Substitutions in a minibinder against a spirochaete anti-sigma factor antagonist

The target was an anti-sigma factor antagonist from an unclassified Spirochaetota bacterium, possibly a single domain of it: MEKMDNLDIVQEKKDGIHIVRLDGVLDSSTCMNFGVVFNAIAEKSELLLILDLKKLKYINSVGIGTIVSNIRKIQNADGKACFYQVSDEVKHVFDLTGLSNIFFFFDDEASAVNFLSQS

The starting design was a 71-residue minibinder: NPIDKEKLTPEEKEIVIELLAALLAPLGDDNGSDSEEYRRLVRQFNDLKDNGKPTAREIRRLVREILERIR

Here is the predicted structure of the unmutated complex.
């Protein structure tokens, strides 16, 4: 049976920071795969996470909502998260909804790591 | 306030409404589904969905209230 999801999720850990890299499509057919990965990571409190969207080829509103919900849960559990290489289209949705005021965005990985290392 | 008069295009409205629905729906799955706060959020969402020209301010207010309910 052919797989229905076309989202590859790569996880790395560097200096106590989890880096989750999305490659492909994030929509209603792939958002559960994303949720499973996040649940496995978020079982620990005070998570430090970079969500890498550089290779994200397509995302719809369900995908964005899934990201927002999971990032917010991390923040509420005294963790920190930020976005890396967000497309202009996704950034525009964050701007329209005011989410840009509560999320953090970087185009340089060292800057993202530095943000997460601050207490 | 100039920000209060910012209007969304029909395409932007559709994206935002779908996003709000995706954020709001999980809040109704557990013990929060019958709370007066959740029902107020659902009513606000439906009013915004029926509004032909919602302002960015209205959108942002509802988003903030939904985010406060995410556990």
């Amino acid at each position: 049976m052919e797989k229905m999801d076309n989202l590859d999720i790569v996880q790395e850990k560097k200096d106590g920071i989890h880096i989750v890299r999305l490659d492909g499509v994030l929509d209603s057919s792939t958002c559960m795969n994303f949720g499973v990965v996040f649940n496995a990571i978020a079982e620990k409190s005070e998570l430090l996470l970079i969500l890498d969207l550089k290779k994200l080829k397509y995302i719809n509103s369900v995908g964005i909502g899934t990201i927002v919900s999971n990032i917010r849960k991390i923040q509420n559990a005294d963790g920190k998260a930020c976005f890396y290489q967000v497309s202009d289209e996704v950034k525009h949705v964050f701007d329209l909804t005011g989410l840009s005021n509560i999320f953090f965005f970087f185009d340089d990985e060292a800057s993202a790591v530095n943000f997460l290392s601050q207490s | 306030n100039p920000i209060d008069k910012e209007k969304l295009t029909p395409e932007e409205k559709e994206i935002v409404i779908e996003l709000l629905a995706a954020l709001l729906a999980p809040l109704g799955d557990d013990n929060g589904s019958d709370s007066e706060e959740y029902r107020r959020l659902v009513r606000q969402f439906n009013d915004l969905k029926d509004n032909g020209k919602p302002t960015a301010r209205e959108i942002r207010r509802l988003v903030r209230e939904i985010l406060e309910r995410i556990r």

The site comprised two largely helical stretches of the target, Ser61 to Asn76 and His92 to Ile102, faced by the binder's first and third helices. All structures and binding outcomes here were predicted, not measured. Each variant was made from the running best, initially the starting design, and compared with it.

In E12N+A56V, binder Glu12 had hydrogen-bonded to target His92 and rested on Leu96, which binder Ala56 only grazed. The modelled variant looked like neither a better nor a worse binder. Asn12 kept both interactions and Val56 still only grazed Leu96, suggesting that position 12 did not need a charge.

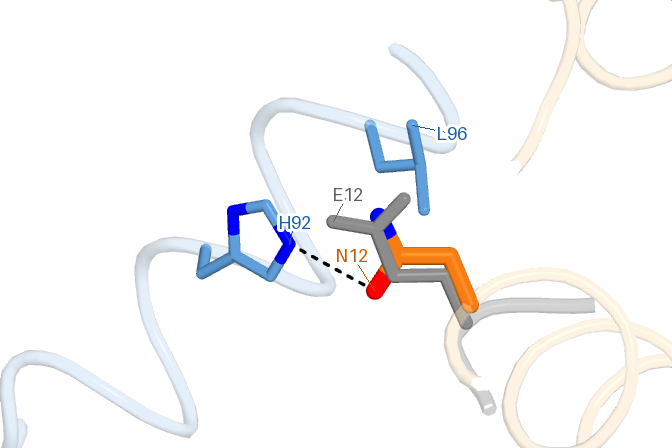
E12N beside target His92 and Leu96, with the old side chain gray, the new one orange and target residues blue. These views use one predicted model apiece and draw its polar contacts as dashes; the text follows the consensus of the predictions, so the two can differ.

I15E+R60Q replaced binder Ile15, which touched target Val93 and made a backbone hydrogen bond to Ser61, and binder Arg60, which bonded to the backbone of target Asp95 and Leu96 and lay against Thr97 and Gly98. The pair was predicted to leave the binder about equally potent. Glu15 lost Val93 and Gln60 lost the Asp95 bond, so those contacts appeared dispensable.

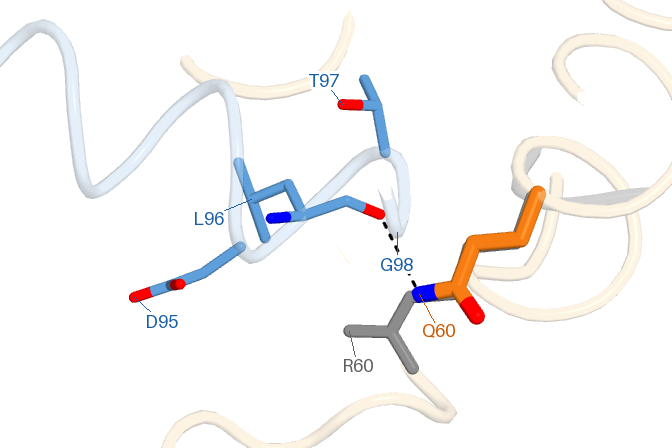
R60Q with target Asp95, Leu96, Thr97 and Gly98.

L67I+I70Q changed binder Leu67, which lay against target Arg72 and Leu99, and binder Ile70, which contacted target Arg72 and Lys73 and made a backbone hydrogen bond to Asn76. Predicted affinity decreased. Ile67 kept its partners and added Ile102, whereas Gln70 merely brushed Ser69 and Asn76. Polar glutamine may have been a poor match for the carbon-rich stems of Arg72 and Lys73, though either substitution could have contributed.

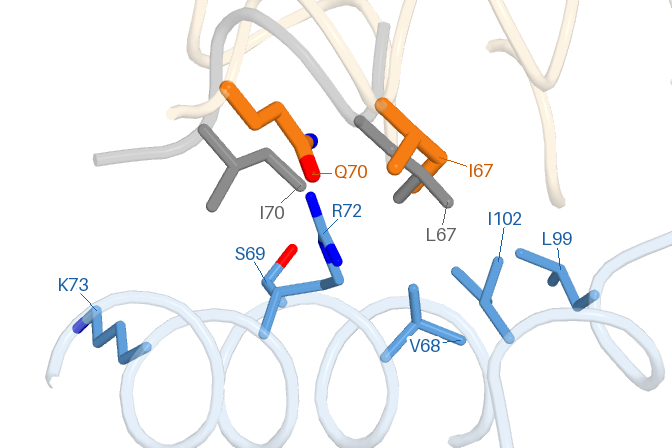
L67I and I70Q with target Val68, Ser69, Arg72, Lys73, Leu99 and Ile102.

A22Y+A56V enlarged two binder alanines: Ala22 had scarcely reached target Ser61, Val62 and Gly65, and Ala56 had grazed Leu96. Per the model, the pair probably boosted affinity, and it became the running best. Tyr22 lay across target Val62, Gly65 and Thr66, and Val56 now settled against Leu96, although binder Arg60 lost its Leu96 bond. Glycine leaves room on a helix surface for a flat ring, so tyrosine plausibly filled a gap. The earlier neutral variant containing A56V also pointed toward Tyr22, without isolating it.

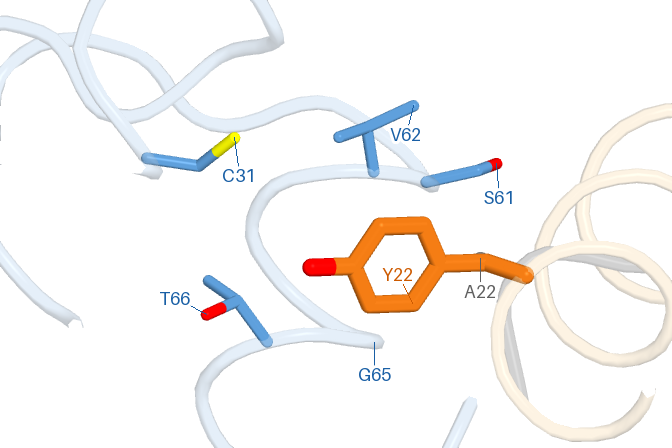
A22Y with target Ser61, Val62, Gly65 and Thr66.

E12M+L19V replaced binder Glu12, the partner of target His92, and binder Leu19, which sat against target Ile64. This variant looked like a far worse binder in the prediction. Met12 touched His92, Val93 and Leu96 but made no hydrogen bond, while Val19 touched Ser61 and Ile64. Losing the bond, which asparagine had preserved, was a plausible cause, but this pair alone could not exclude the smaller valine.

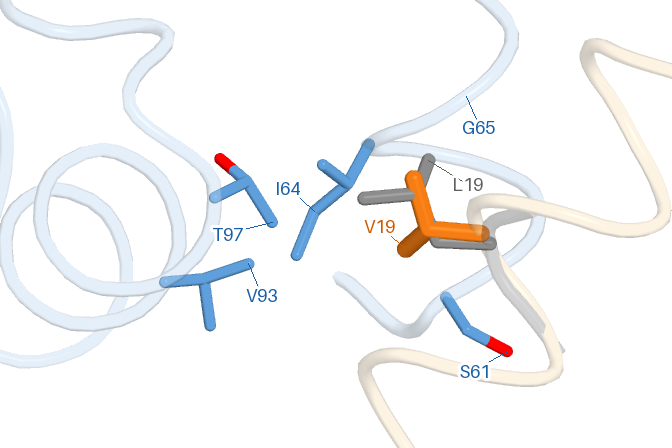
L19V with target Ser61, Ile64, Gly65, Val93 and Thr97.

In E18T+I70M, binder Glu18 had been only marginally in contact with target Ser61, and binder Ile70 had engaged target Arg72 and Asn76. Computed potency stayed about the same. Thr18 leaned on Ser61, while Met70 kept the Arg72 contact and the backbone bond to Asn76 and added Ser69. Methionine, unlike glutamine, apparently preserved the nonpolar packing at position 70.

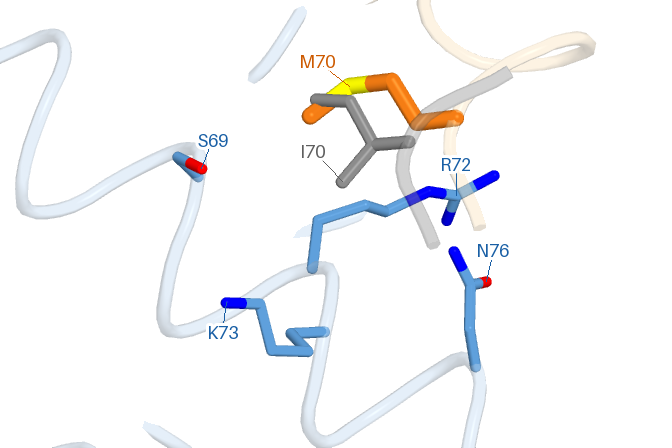
I70M with target Ser69, Arg72, Lys73 and Asn76.

D4L+V63M altered binder Asp4, a loop residue with no lasting target contact, and binder Val63, which rested on target Thr97 and Leu99. Predicted affinity increased, making this the running best, with Tyr22 and Val56 retained. Leu4 stayed clear of the target and Met63 kept valine's partners. Elsewhere, binder Glu12 added packing against target His92, and binder Ile15 lost its Ser61 bond. Flexible methionine may have fitted the patch more snugly, but the contacts did not explain the gain or separate the substitutions.

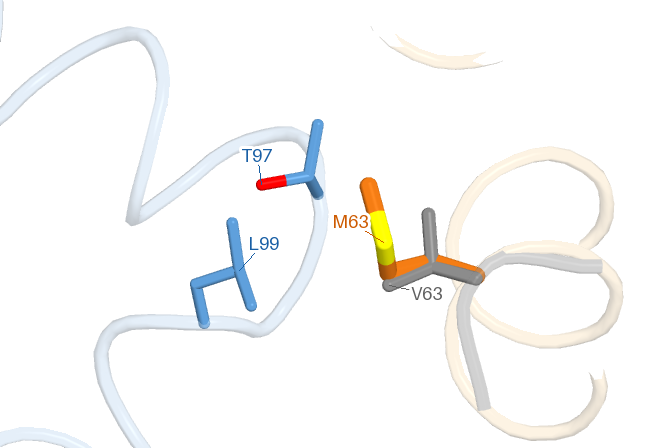
V63M with target Thr97 and Leu99.

E11A+R71Q involved binder Glu11, which had no stable contact, and binder Arg71, which skimmed target Lys73. Per the model, affinity probably did not change. Ala11 remained uninvolved and Gln71 skimmed Lys73 and Asn76, suggesting that these peripheral charges mattered little.

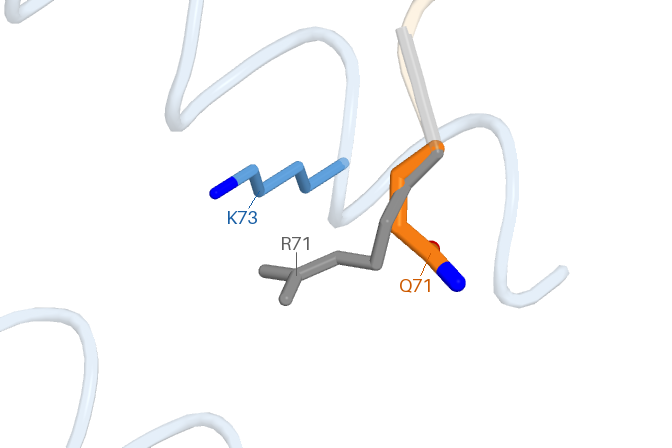
R71Q beside target Lys73.

L19V+I59V shortened binder Leu19, against target Ile64, and binder Ile59, against target Thr97. The modelled variant looked about as good as the running best. Both valines kept those partners, and binder Val19 and Glu18 packed against target Ser61. Smaller hydrophobic residues seemed sufficient, shifting suspicion for the E12M+L19V loss toward E12M.

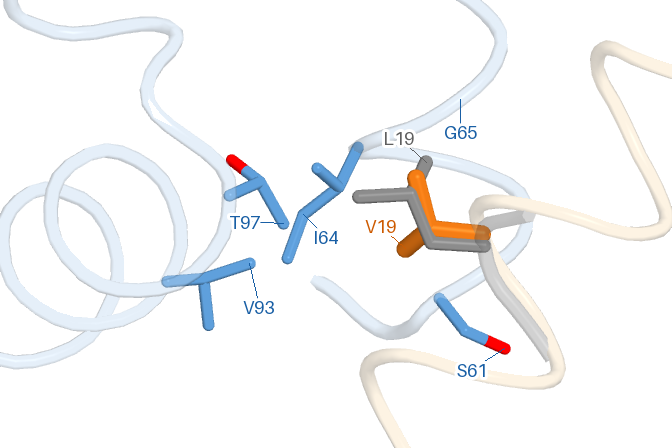
L19V with target Ser61, Ile64, Gly65, Val93 and Thr97.

L20M+R71Q changed binder Leu20, which had no persistent target contact, and again binder Arg71, near target Lys73. The pair was predicted to leave potency essentially unchanged. Met20 stayed off the target and Gln71 remained peripheral. Binder Met63 lost target Leu99 and binder Leu67 lost Arg72, while binder Ile15 regained its Ser61 bond, shifts with no evident net effect.

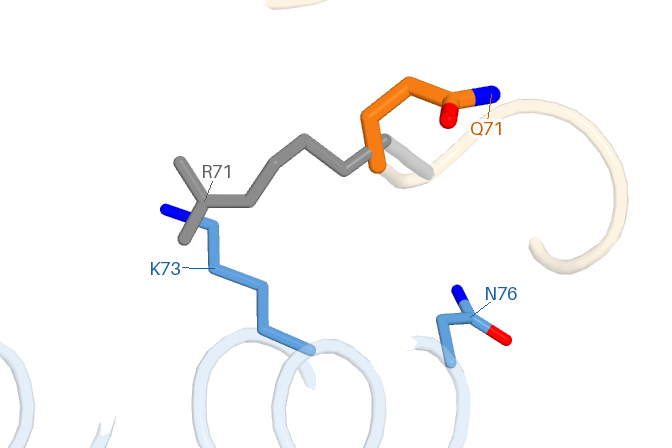
R71Q with target Lys73 and Asn76.

In E18D+L19D, binder Glu18 had by now been hydrogen-bonded to target Ser61, and binder Leu19 had covered Ile64. Predicted affinity fell sharply. Asp18 touched Ser61 without the bond, and Asp19 touched Ser61 and Ile64. Since threonine had been tolerated at 18, the likelier cause was burying a carboxylate against hydrophobic Ile64, which costs it its surrounding water. Aspartate also tends to destabilize helices.

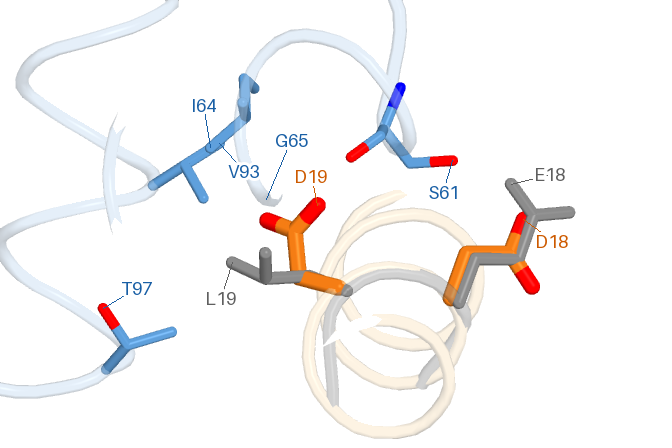
L19D and E18D with target Ser61, Ile64, Gly65, Val93 and Thr97.

L19V+D30E paired substitution of binder Leu19, on target Ile64, with that of binder Asp30, a loop residue without steady target contact. Per the model, this probably did not alter affinity. Val19 again touched Ser61 and Ile64, Glu30 made no steady contact, and binder Leu8 and Glu18 packed against target Leu96 and Ser61, respectively. Nonpolar character seemed more important than length at position 19.

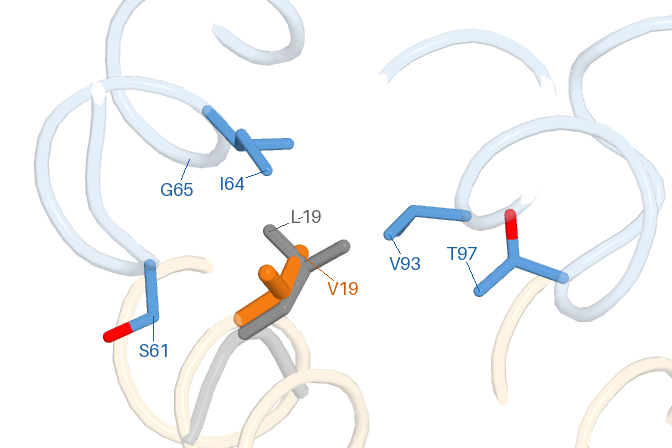
L19V with target Ser61, Ile64, Gly65, Val93 and Thr97.

L23V+L67F replaced binder Leu23, which lay on target Gly65, Val68 and Ser69, and binder Leu67, which contacted target Leu99 and Arg72 and made a backbone hydrogen bond to the latter. The variant looked neither better nor worse in the prediction. Val23 lost Ser69, while Phe67 kept leucine's interactions and also reached target Val68, Ile102 and Phe103. The ring's wider reach may have offset the smaller valine, or both changes may have been neutral.

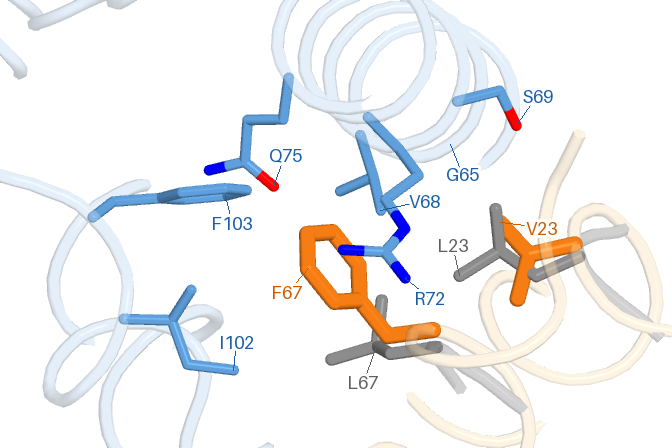
L67F and L23V with target Gly65, Val68, Ser69, Arg72, Ile102 and Phe103.

In L23R+I59F, binder Leu23 had covered target Gly65, Val68 and Ser69, and binder Ile59 had touched target Thr97. The pair was predicted to render the binder far less potent. The variant could not be placed reliably on the target, so its contacts were unknown. A charge facing Val68, a bulky ring crowding Thr97, or both could have been responsible.

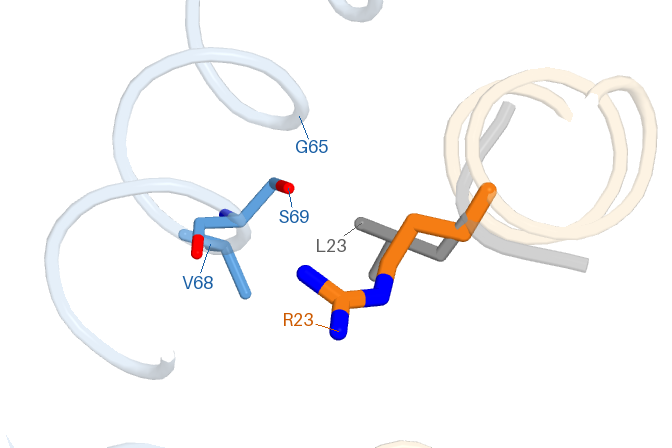
L23R, with the variant laid onto the earlier design's pose, beside target Gly65, Val68 and Ser69.

E18Y+I59V changed binder Glu18, hydrogen-bonded to target Ser61, and binder Ile59, against target Thr97. Predicted affinity was maintained. Tyr18 hardly reached Ser61, Val59 kept Thr97, and binder Ile15 regained its Ser61 bond. The bond from Glu18 therefore seemed optional.

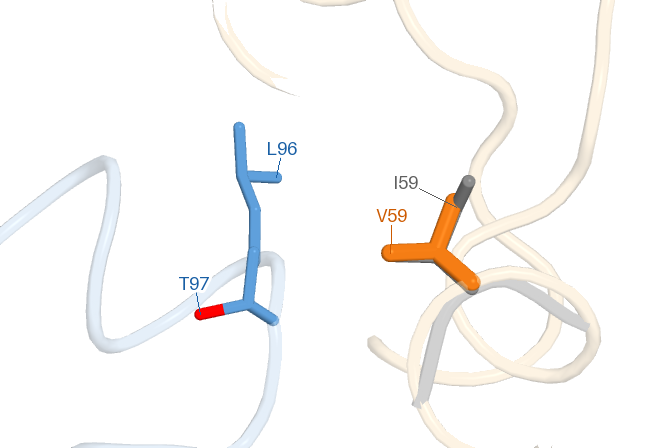
I59V with target Leu96 and Thr97.

L19V+L23E replaced binder Leu19, on target Ile64, and binder Leu23, on target Gly65, Val68 and Ser69. Per the model, this probably lowered affinity greatly. Val19 kept Ile64, but Glu23 retained only Val68. Binder Leu67 also lost its bond to target Arg72 and its Leu99 contact, and binder Ile70 lost Arg72. With L19V tolerated twice on this background, the likely cause was a charge on the largely nonpolar surface facing position 23, consistent with the arginine result.

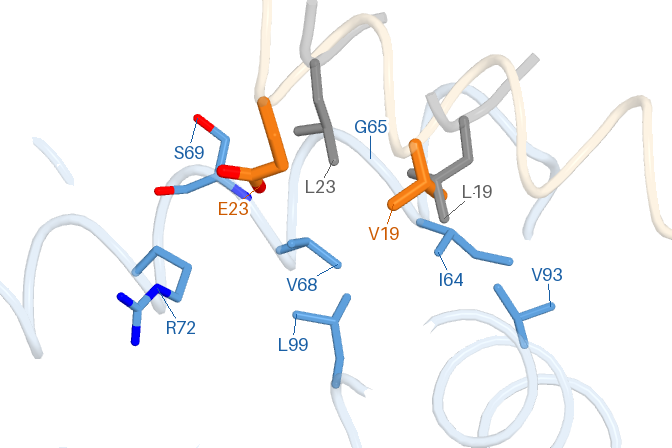
L19V and L23E with target Ile64, Gly65, Val68, Ser69, Arg72 and Leu99.

In E12Y+V16M, binder Glu12 had bonded to target His92 and packed against it and Leu96, while binder Val16 had touched target Thr97. The modelled variant looked like a worse binder. Tyr12 kept the packing but lost the hydrogen bond, and Met16 added target Val93. Despite new contacts from binder Leu8, Ile15 and Arg60, the result echoed E12M and suggested that the His92 bond mattered, though V16M may have contributed.

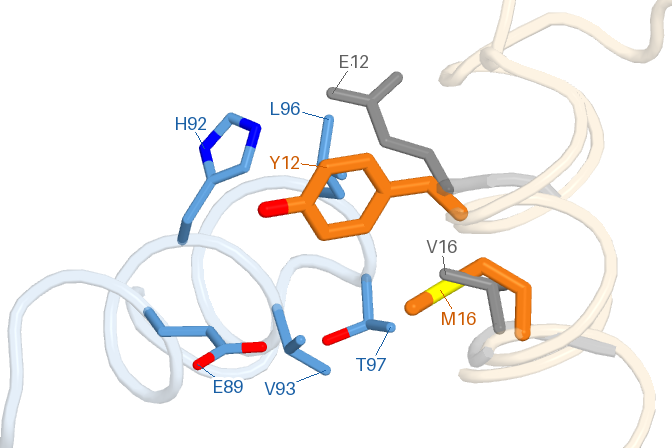
E12Y and V16M with target Glu89, His92, Val93, Leu96 and Thr97.

The best design overall carried D4L+A22Y+A56V+V63M and was predicted to bind better than the start, with a confidently modelled interface in which binder Tyr22 also hydrogen-bonded to target Thr66.

Its sequence was: NPILKEKLTPEEKEIVIELLAYLLAPLGDDNGSDSEEYRRLVRQFNDLKDNGKPTVREIRRLMREILERIR

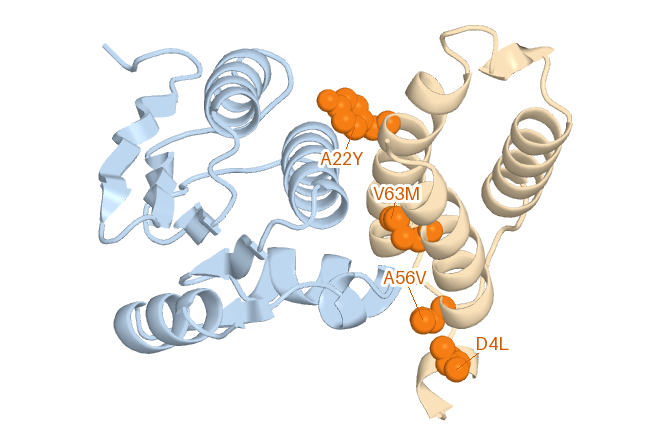
The final complex, with the target pale blue, the binder pale orange and side chains differing from the start as orange spheres.

The predictions favored a hydrophobic binder face with a polar anchor at its edge. On the first helix, that meant glutamate or asparagine at 12 to hydrogen-bond with target His92, leucine or valine at 19 and 23 against target Ile64 and Val68, and tyrosine at 22 over target Gly65. On the third helix and the loop beyond, they favored valine at 56 against target Leu96, isoleucine or valine at 59 and methionine at 63 around target Thr97 and Leu99, and leucine or phenylalanine at 67 with isoleucine or methionine at 70 along target Arg72. Binder positions 11, 15, 18, 60 and 71 appeared more forgiving. Bearing in mind that every substitution was tested in a pair, the predictions argued most strongly against charges at 19 or 23 and against losing the His92 bond, and more tentatively against a bulky ring at 59 or glutamine at 70.